Binder substitutions against a DUF4304 domain-containing protein

The target was a DUF4304 domain-containing protein from a Planctomycetota bacterium. Its site spanned strands, helices and loops, mixing arginines and lysines with polar groups and a few hydrophobic side chains.

Target sequence: MARDQRLDATFDGLLRVAGFLGRPPTWHRSVPVGLHVVNLRKSQFGNQYYVNFGIYVAELGDLAAPKAHQCHFNSRADVHDPADERLWKHVLDLDRPMEPEARAQSLDALLQRSLIQPLDRLRSLDDLRRAHVEGWLPGGLMTKSLRNYLDAGQVP

Starting binder, a helical miniprotein of 91 residues: MDKKELEKKFLEEAKKDYQEFLKEMKKLMRKGIDLLEFVLKVMDFVEEKMPDATEEEFLDLVEFVLHQLYGDLDKEDVKELVEEVRKEQKK

Co-folded model of the target and the binder:
């Protein structure tokens, strides 16, 4: 139903520090490969929230403000590490009592570790190719066009 | 059928399978999966549990499940993804 305005404001502030622009629920950051996208979505079942992100490759498309699902690579910030998944769910469950400042501090730490730092390693096409070749590109959803593009770059 | 009644019926038909399905889909996301393959698996699950759903009901249910797994989508976004999956299946 209604989004939590305090949580939205906290995310907006933290993401702006990292160079993202926009407003809840979706933010974008321009990078050499194209765009990084972050989405803070509310669960249909309650006051649980989730963070999605995407990488939009400008060489493969021309959308100016893609949604996360329109990105060529996209995932949830909480999917890559089970320990982080539990922390994300805990901190983003607004039915769980937590002091607002403690929640904001935990979110800041999680965003930096689990979203901003990984995205900062994936800013250029060369970054994506290196991550793909080296096998540390985060798990997620990838379009066929991006996979073909990254696979073709590996052809001798 | 009203969206909330449709969702309730879907959850009743899916029972314990729904939570197991969501768990398996999160595992696929962790491993990495093709976007259209991911959407196809959601479509297959919805069709299995609600084989008599109209096209509009089907799209509403796919939207419902994708919101839980994936992110902020509206019905038109879901239509586009489903259409892409169907095109891919025709080859």
């Amino acid at each position: 139903m209604a989004r939590d305005q305090r949580l939205d404001a906290t995310f907006d502030g933290l993401l702006r520090v990292a160079g993202f622009l926009g407003r809840p629920p979706t933010w974008h950051r321009s990078v050499p490969v194209g765009l990084h996208v972050v989405n803070l979505r509310k669960s249909q079942f309650g006051n649980q929230y989730y963070v999605n992100f995407g990488i939009y490759v400008a060489e493969l498309g021309d959308l100016a403000a893609p949604k996360a699902h329109q990105c060529h690579f996209n995932s949830r910030a909480d999917v890559h590490d089970p320990a982080d998944e539990r922390l994300w769910k805990h901190v983003l469950d607004l039915d769980r009592p937590m002091e607002p400042e403690a929640r904001a501090q935990s979110l800041d730490a999680l965003l930096q570790r689990s979203l901003i730092q990984p995205l900062d390693r994936l800013r250029s096409l060369d970054d994506l190719r290196r991550a793909h070749v080296e096998g540390w590109l985060p798990g997620g959803l990838m379009t066929k066009s991006l996979r073909n593009y990254l696979d073709a770059g590996q052809v001798p | 059928m009203d969206k909330k009644e449709l969702e309730k019926k879907f959850l009743e038909e899916a029972k314990k399978d729904y939570q197991e399905f969501l768990k398996e889909m999160k595992k696929l996301m962790r491993k990495g999966i093709d976007l259209l393959e991911f959407v196809l698996k959601v479509m297959d699950f919805v069709e299995e549990k609600m084989p008599d759903a109209t096209e509009e009901e089907f799209l509403d249910l796919v939207e419902f499940v994708l919101h839980q797994l994936y992110g902020d989508l509206d019905k038109e976004d879901v239509k586009e993804l489903v259409e892409e999956v169907r095109k891919e299946q025709k080859k």

All complexes were modeled, so structures and binding outcomes alike were predictions rather than measurements. Each trial was compared with the reference, the best design up to that point, and its substitutions were discarded unless stated otherwise.

At the start, binder Met29, Ile33 and Leu35 formed backbone hydrogen bonds with the target loop at Gly140 and Met142. Binder helix 4 lay against target Gln44 and Phe45, with its Tyr70 among target His69, Asn74 and Leu141.

1. L81A made predicted binding much weaker. Binder Leu81, in helix 5, had only grazed target His69, yet the variant could not be placed reliably on the target. So slight a contact did not explain the loss; the leucine may have supported the binder's own helical packing.

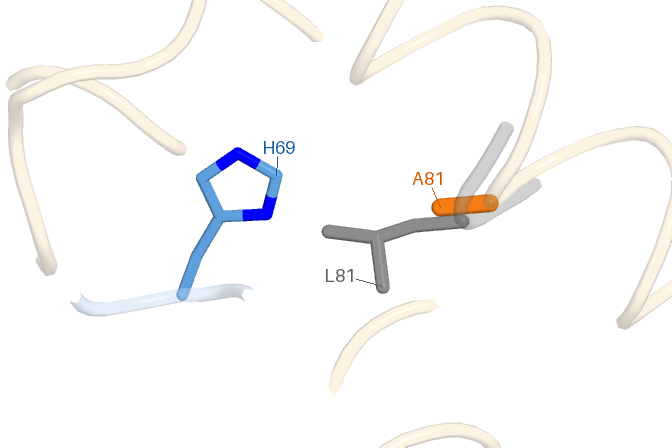
Binder substitution L81A beside target His69, with the old side chain gray, the new one orange and the target residue blue. Here and below, any dashes link polar atoms that lie close in one sampled model; the description keeps to bonds found in a majority of the models.

2. Q68M left predicted binding essentially unchanged. In binder helix 4, methionine rested against target Phe45 as glutamine had, but the backbone hydrogen bond to target Arg41 disappeared. Binder Arg30 also lost contact with target Val79. A more hydrophobic side chain here brought no net benefit.

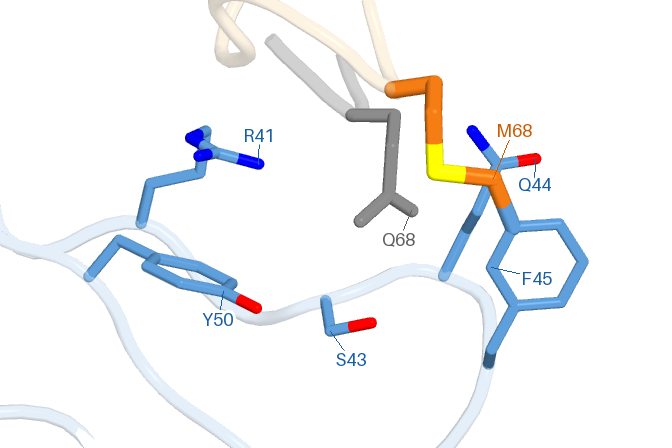
Q68M with target Arg41, Ser43, Gln44, Phe45 and Tyr50.

3. With F38R, L69Q and L81K, predicted binding was reduced. Binder Arg38 still lay against target Leu141, the backbone of binder Gln69 gained a hydrogen bond to target Arg76, and binder Lys81 remained at the fringe of target His69. The binder shifted, however, and its Met29 left target Arg76. Replacing hydrophobic residues with polar ones may have disturbed the helices, but no single substitution could be blamed.

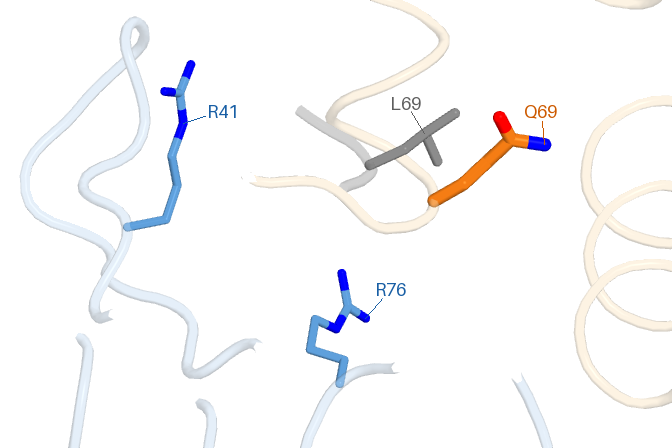
L69Q with target Arg41 and Arg76.

4. F38R alone greatly reduced predicted binding. Phe38, in binder helix 3, had packed against target Leu141, and with arginine no dependable complex emerged. A charge probably suited this hydrophobic contact poorly, although why the loss was milder in trial 3 remained unclear.

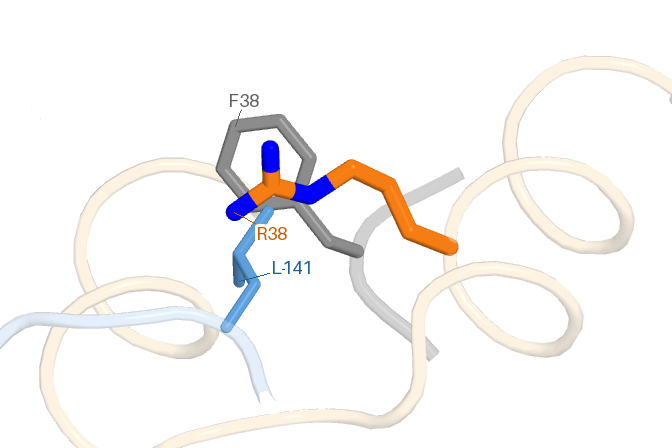
F38R with target Leu141.

5. The variant carrying M29K and Y70N was far inferior by the score, and its placement became uncertain. Binder Met29 had rested on target Arg76, where lysine could face repulsion. Binder Tyr70 had combined broad ring packing with hydrogen bonds to target Asn74 and the His69 backbone, which the shorter asparagine was unlikely to reproduce. Either substitution could have been responsible.

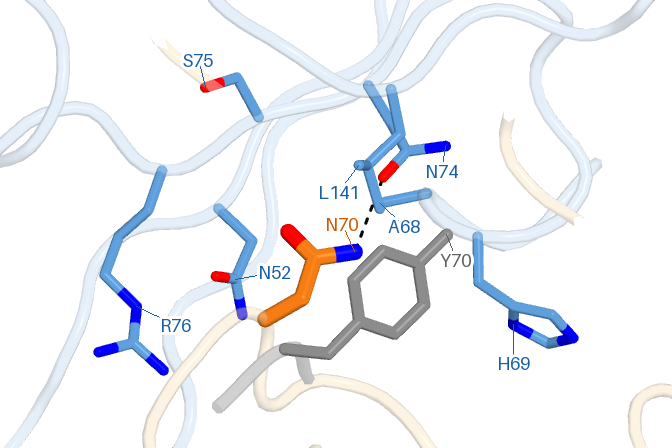
Y70N with target Asn52, His69, Asn74, Arg76 and Leu141.

6. After I33R and L73F, predicted binding was about the same. Binder loop residue 33 held target Gly140 and Met142 through its backbone, which probably explained why arginine was tolerated. Binder Phe73 took over leucine's packing against target His69, and contacts elsewhere were both gained and lost.

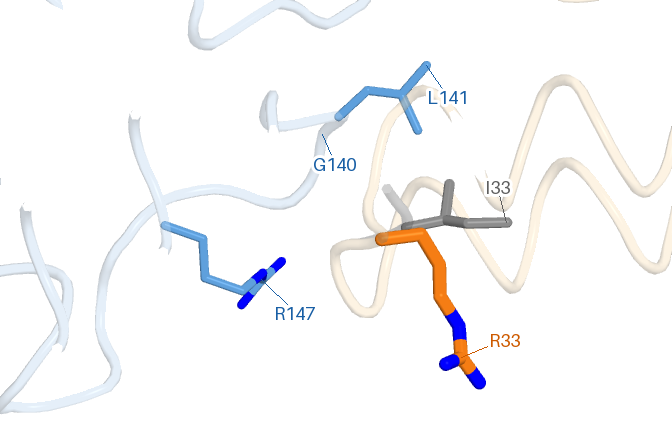
I33R with target Gly140, Leu141 and Arg147.

7. L36E improved predicted binding, and the variant became the reference. Leu36, in binder helix 3, had made no lasting target contact. Glutamate packed against target Thr143 and Lys144 and hydrogen-bonded to the latter's backbone, while binder Asp34 gained a salt bridge with target Arg147. An acidic side chain appeared to suit this basic patch.

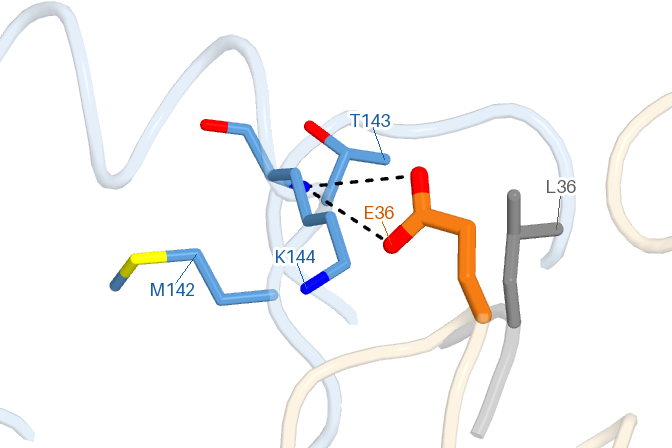
L36E with target Met142, Thr143 and Lys144.

8. F38M with H67Y gave much weaker predicted binding, with no reliable bound arrangement. Binder His67 had only brushed target Gln44, whereas binder Phe38 had packed against target Leu141. A cost from losing that ring would fit trials 3 and 4, but the bulky new tyrosine could also have contributed.

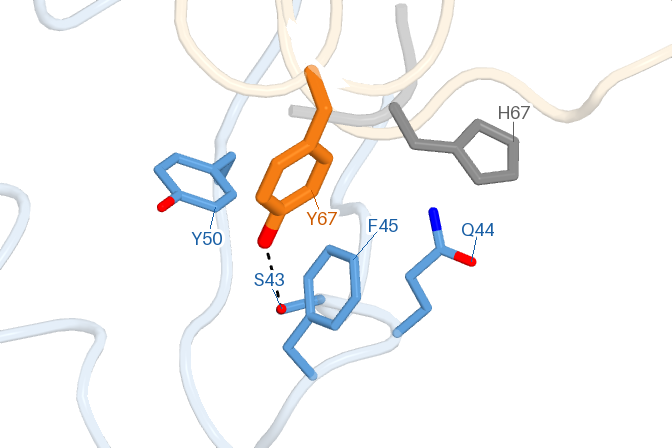
H67Y with target Ser43, Gln44, Phe45 and Tyr50.

9. K31Q, Y70S and G71Q together reduced predicted binding. Binder residue 31 stayed peripheral. Binder Ser70 hydrogen-bonded to target Arg41 and Arg76 but gave up tyrosine's contacts with target His69, Asn74 and Leu141. Binder Gln71 reached that leucine instead, though the new contacts apparently did not make up for those lost.

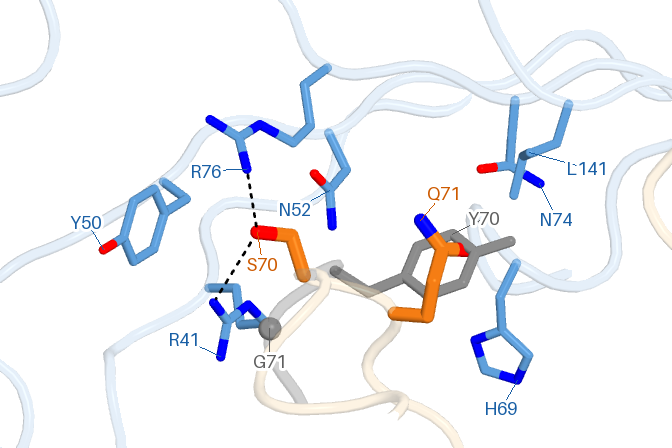
Y70S and G71Q with target Arg41, Asn52, His69, Asn74, Arg76 and Leu141.

10. E36K sharply reduced predicted binding, and the binder no longer had a well-defined placement. The substitution put a positive charge where binder Glu36 had met target Thr143 and Lys144, making repulsion a likely cause.

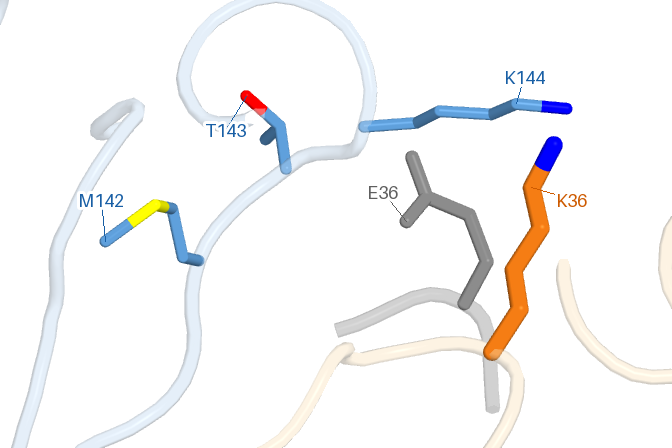
E36K with target Met142, Thr143 and Lys144.

11. With E36Q, predicted binding was much weaker. Binder Gln36 kept the hydrogen bond to the backbone of target Lys144 but no longer packed against that residue or target Thr143. Because glutamine resembles glutamate in size but is neutral, the result suggested that the negative charge itself mattered.

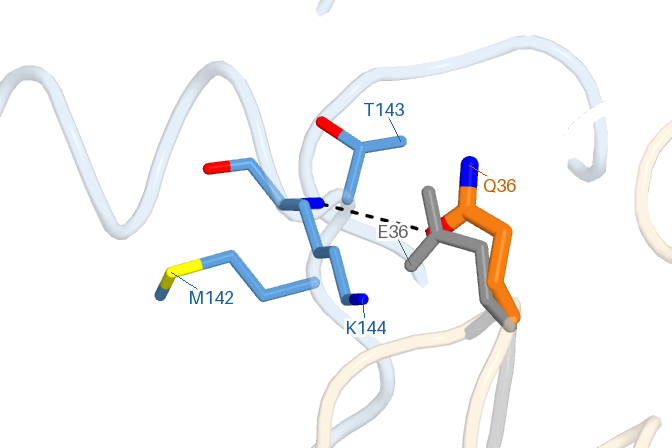
E36Q with target Met142, Thr143 and Lys144.

12. G32H and Y70Q yielded a design inferior by the score. Binder loop residue His32 added packing and hydrogen bonds at target Leu137 and Pro138. Binder Gln70 retained contacts with target Asn52, Asn74 and Leu141 but lost His69. As in trial 9, the missing aromatic ring was a plausible cause, although removing a flexible loop glycine may also have been costly.

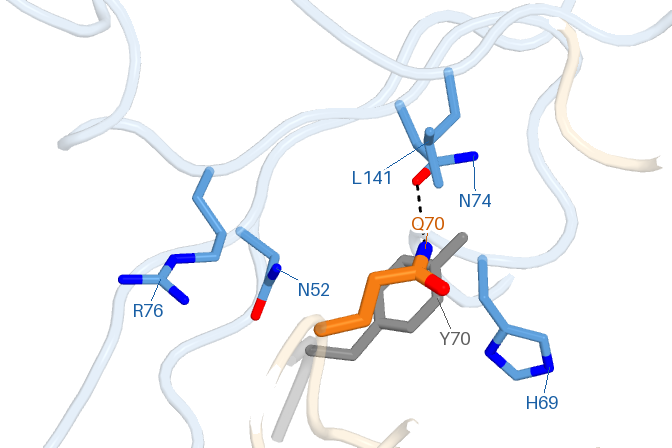
Y70Q with target Asn52, His69, Asn74, Arg76 and Leu141.

13. H67E, Q68F and V85A made predicted binding stronger, and all were carried forward. Binder residues 67 and 68, marginal in the reference, now both formed backbone hydrogen bonds to target Arg41. Binder Glu67 also packed against target Gln44, and the backbone of binder Phe68 bonded to target Arg76. Binder residue 85 stayed clear of the target. The new backbone bonds suggested that helix 4 had reseated, but the gain could not be assigned to one substitution.

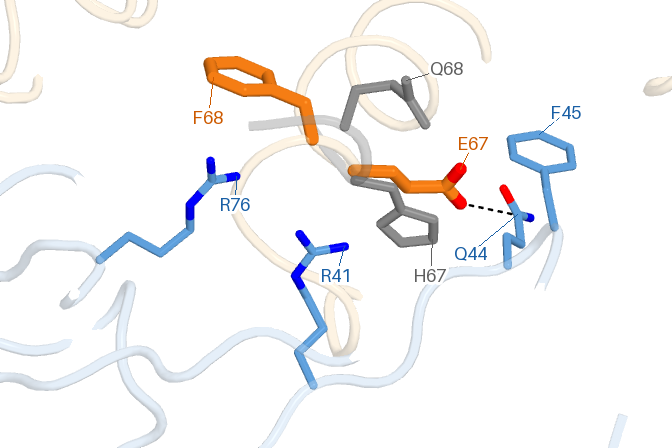
H67E and Q68F with target Arg41, Gln44, Phe45 and Arg76.

14. Combining E36S, E67Q and D72R greatly reduced predicted binding. Binder Ser36 lost hold of target Thr143 and Lys144. Binder Gln67 stayed on target Gln44 but left Arg41, while the backbone of binder residue 72 switched from target Lys67 to Arg41. Each substitution removed an acid facing a basic site, and trials 10 and 11 made the loss of binder Glu36 a likely contributor.

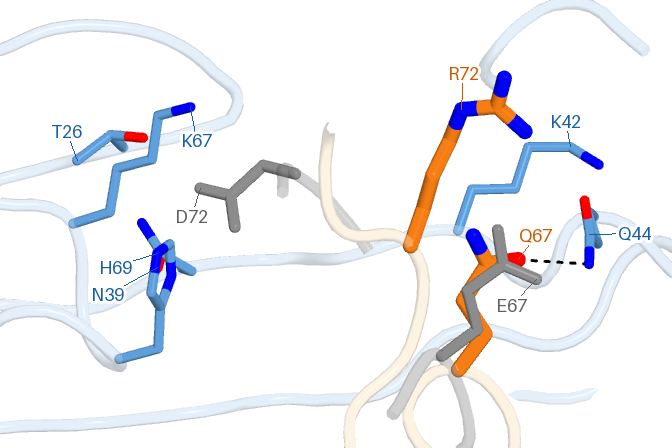
E67Q and D72R with target Lys42, Gln44, Lys67 and His69.

15. With E7I and E56D, predicted binding was weaker. Neither position, in binder helices 1 and 4 respectively, had a persistent target contact before or after. Backbone hydrogen bonds from binder Leu69 and Tyr70 were rearranged, and binder Asp34 lost a salt bridge to target Lys144. The contacts did not reveal how these remote substitutions acted.

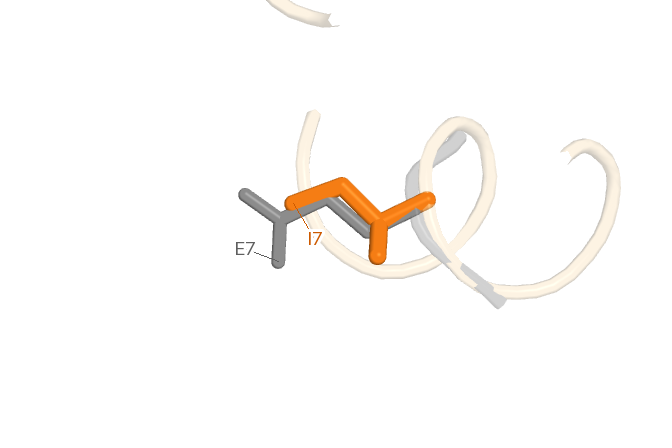
E7I, with no target residue near enough to be drawn.

16. The design with E37D and D72S was superior by the score and became the reference. In binder helix 3, Asp37 formed a salt bridge with target Lys144 that the longer glutamate had not made. Binder loop residue 72 left target Lys67 and, as serine, hydrogen-bonded to target Arg41 and the Lys42 backbone. Binder Glu67 gained contacts with target Ser43, Gln44 and Phe45, while binder residues 67 to 69 released target Arg41. Either substitution, or both, could have produced the gain.

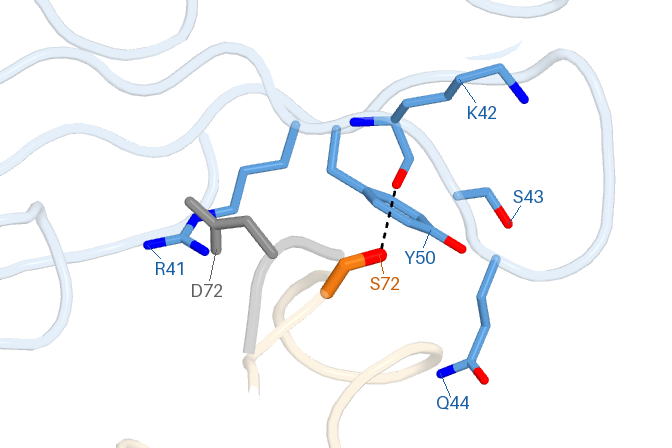
D72S with target Arg41, Lys42, Ser43, Gln44 and Tyr50, the old binder overlaid on the new pose.

17. E80K reduced predicted binding. Glu80, in binder helix 5, had only skimmed target Gln70, and lysine found no steady partner. Binder Glu67 lost its hydrogen bonds to target Gln44, and binder Tyr70 its packing against target Asn52. The added positive charge may have been unfavorable near this basic surface.

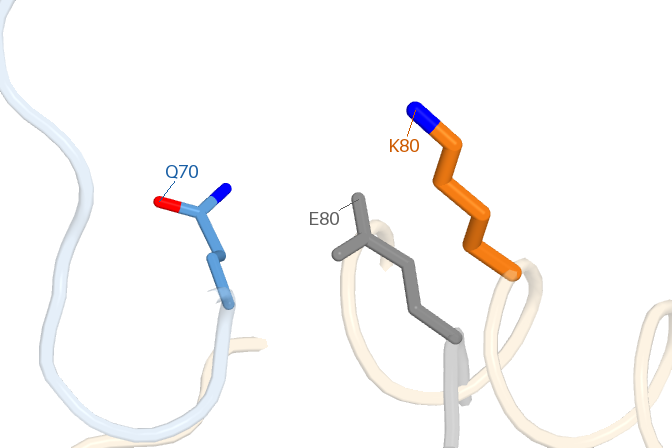
E80K with target Gln70.

The best design overall came from trial 16 and carried L36E, E37D, H67E, Q68F, D72S and V85A. Its predicted binding was much stronger than that of the starting binder, and its interface was modeled with confidence.

Final sequence: MDKKELEKKFLEEAKKDYQEFLKEMKKLMRKGIDLEDFVLKVMDFVEEKMPDATEEEFLDLVEFVLEFLYGSLDKEDVKELVEEARKEQKK

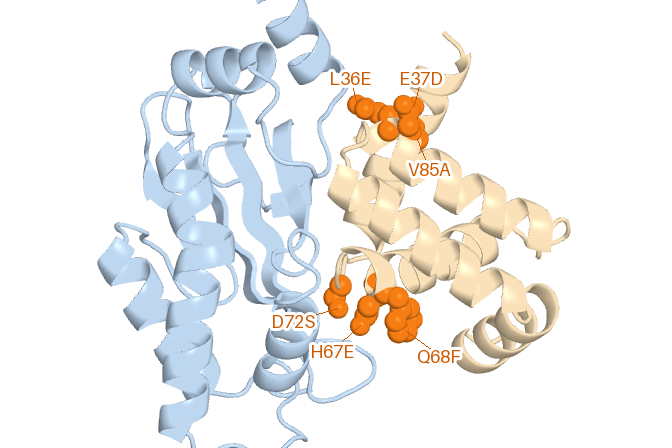
The final complex, with the target pale blue, the binder pale orange and side chains that differ from the start as orange spheres.

Against this target, the predictions favored an acidic binder patch of Asp34, Glu36 and Asp37 facing target Lys144 and Arg147. The clearest evidence was for glutamate at binder position 36, which outperformed leucine, glutamine and lysine in single substitutions. Beside this patch, the favored designs kept backbone pairing with target Gly140 and Met142, and covered target Leu141 with hydrophobic binder Leu35 and Phe38.

Across the rest of the site, the predictions favored tyrosine at binder position 70, providing a ring against target His69 and a hydrogen bond to Asn74, although it was never replaced alone. Binder Glu67 and Ser72 supplied hydrogen bonds around target residues 41 to 44, and binder Phe68 an aromatic partner for target Phe45, each supported only in combination. Binder Asp74 and Asp77 paired with target Lys67 but went untested. The predictions disfavored replacing binder acids with bases near the site, losing the rings at binder positions 38 and 70, and shortening binder Leu81 despite its modest target contact.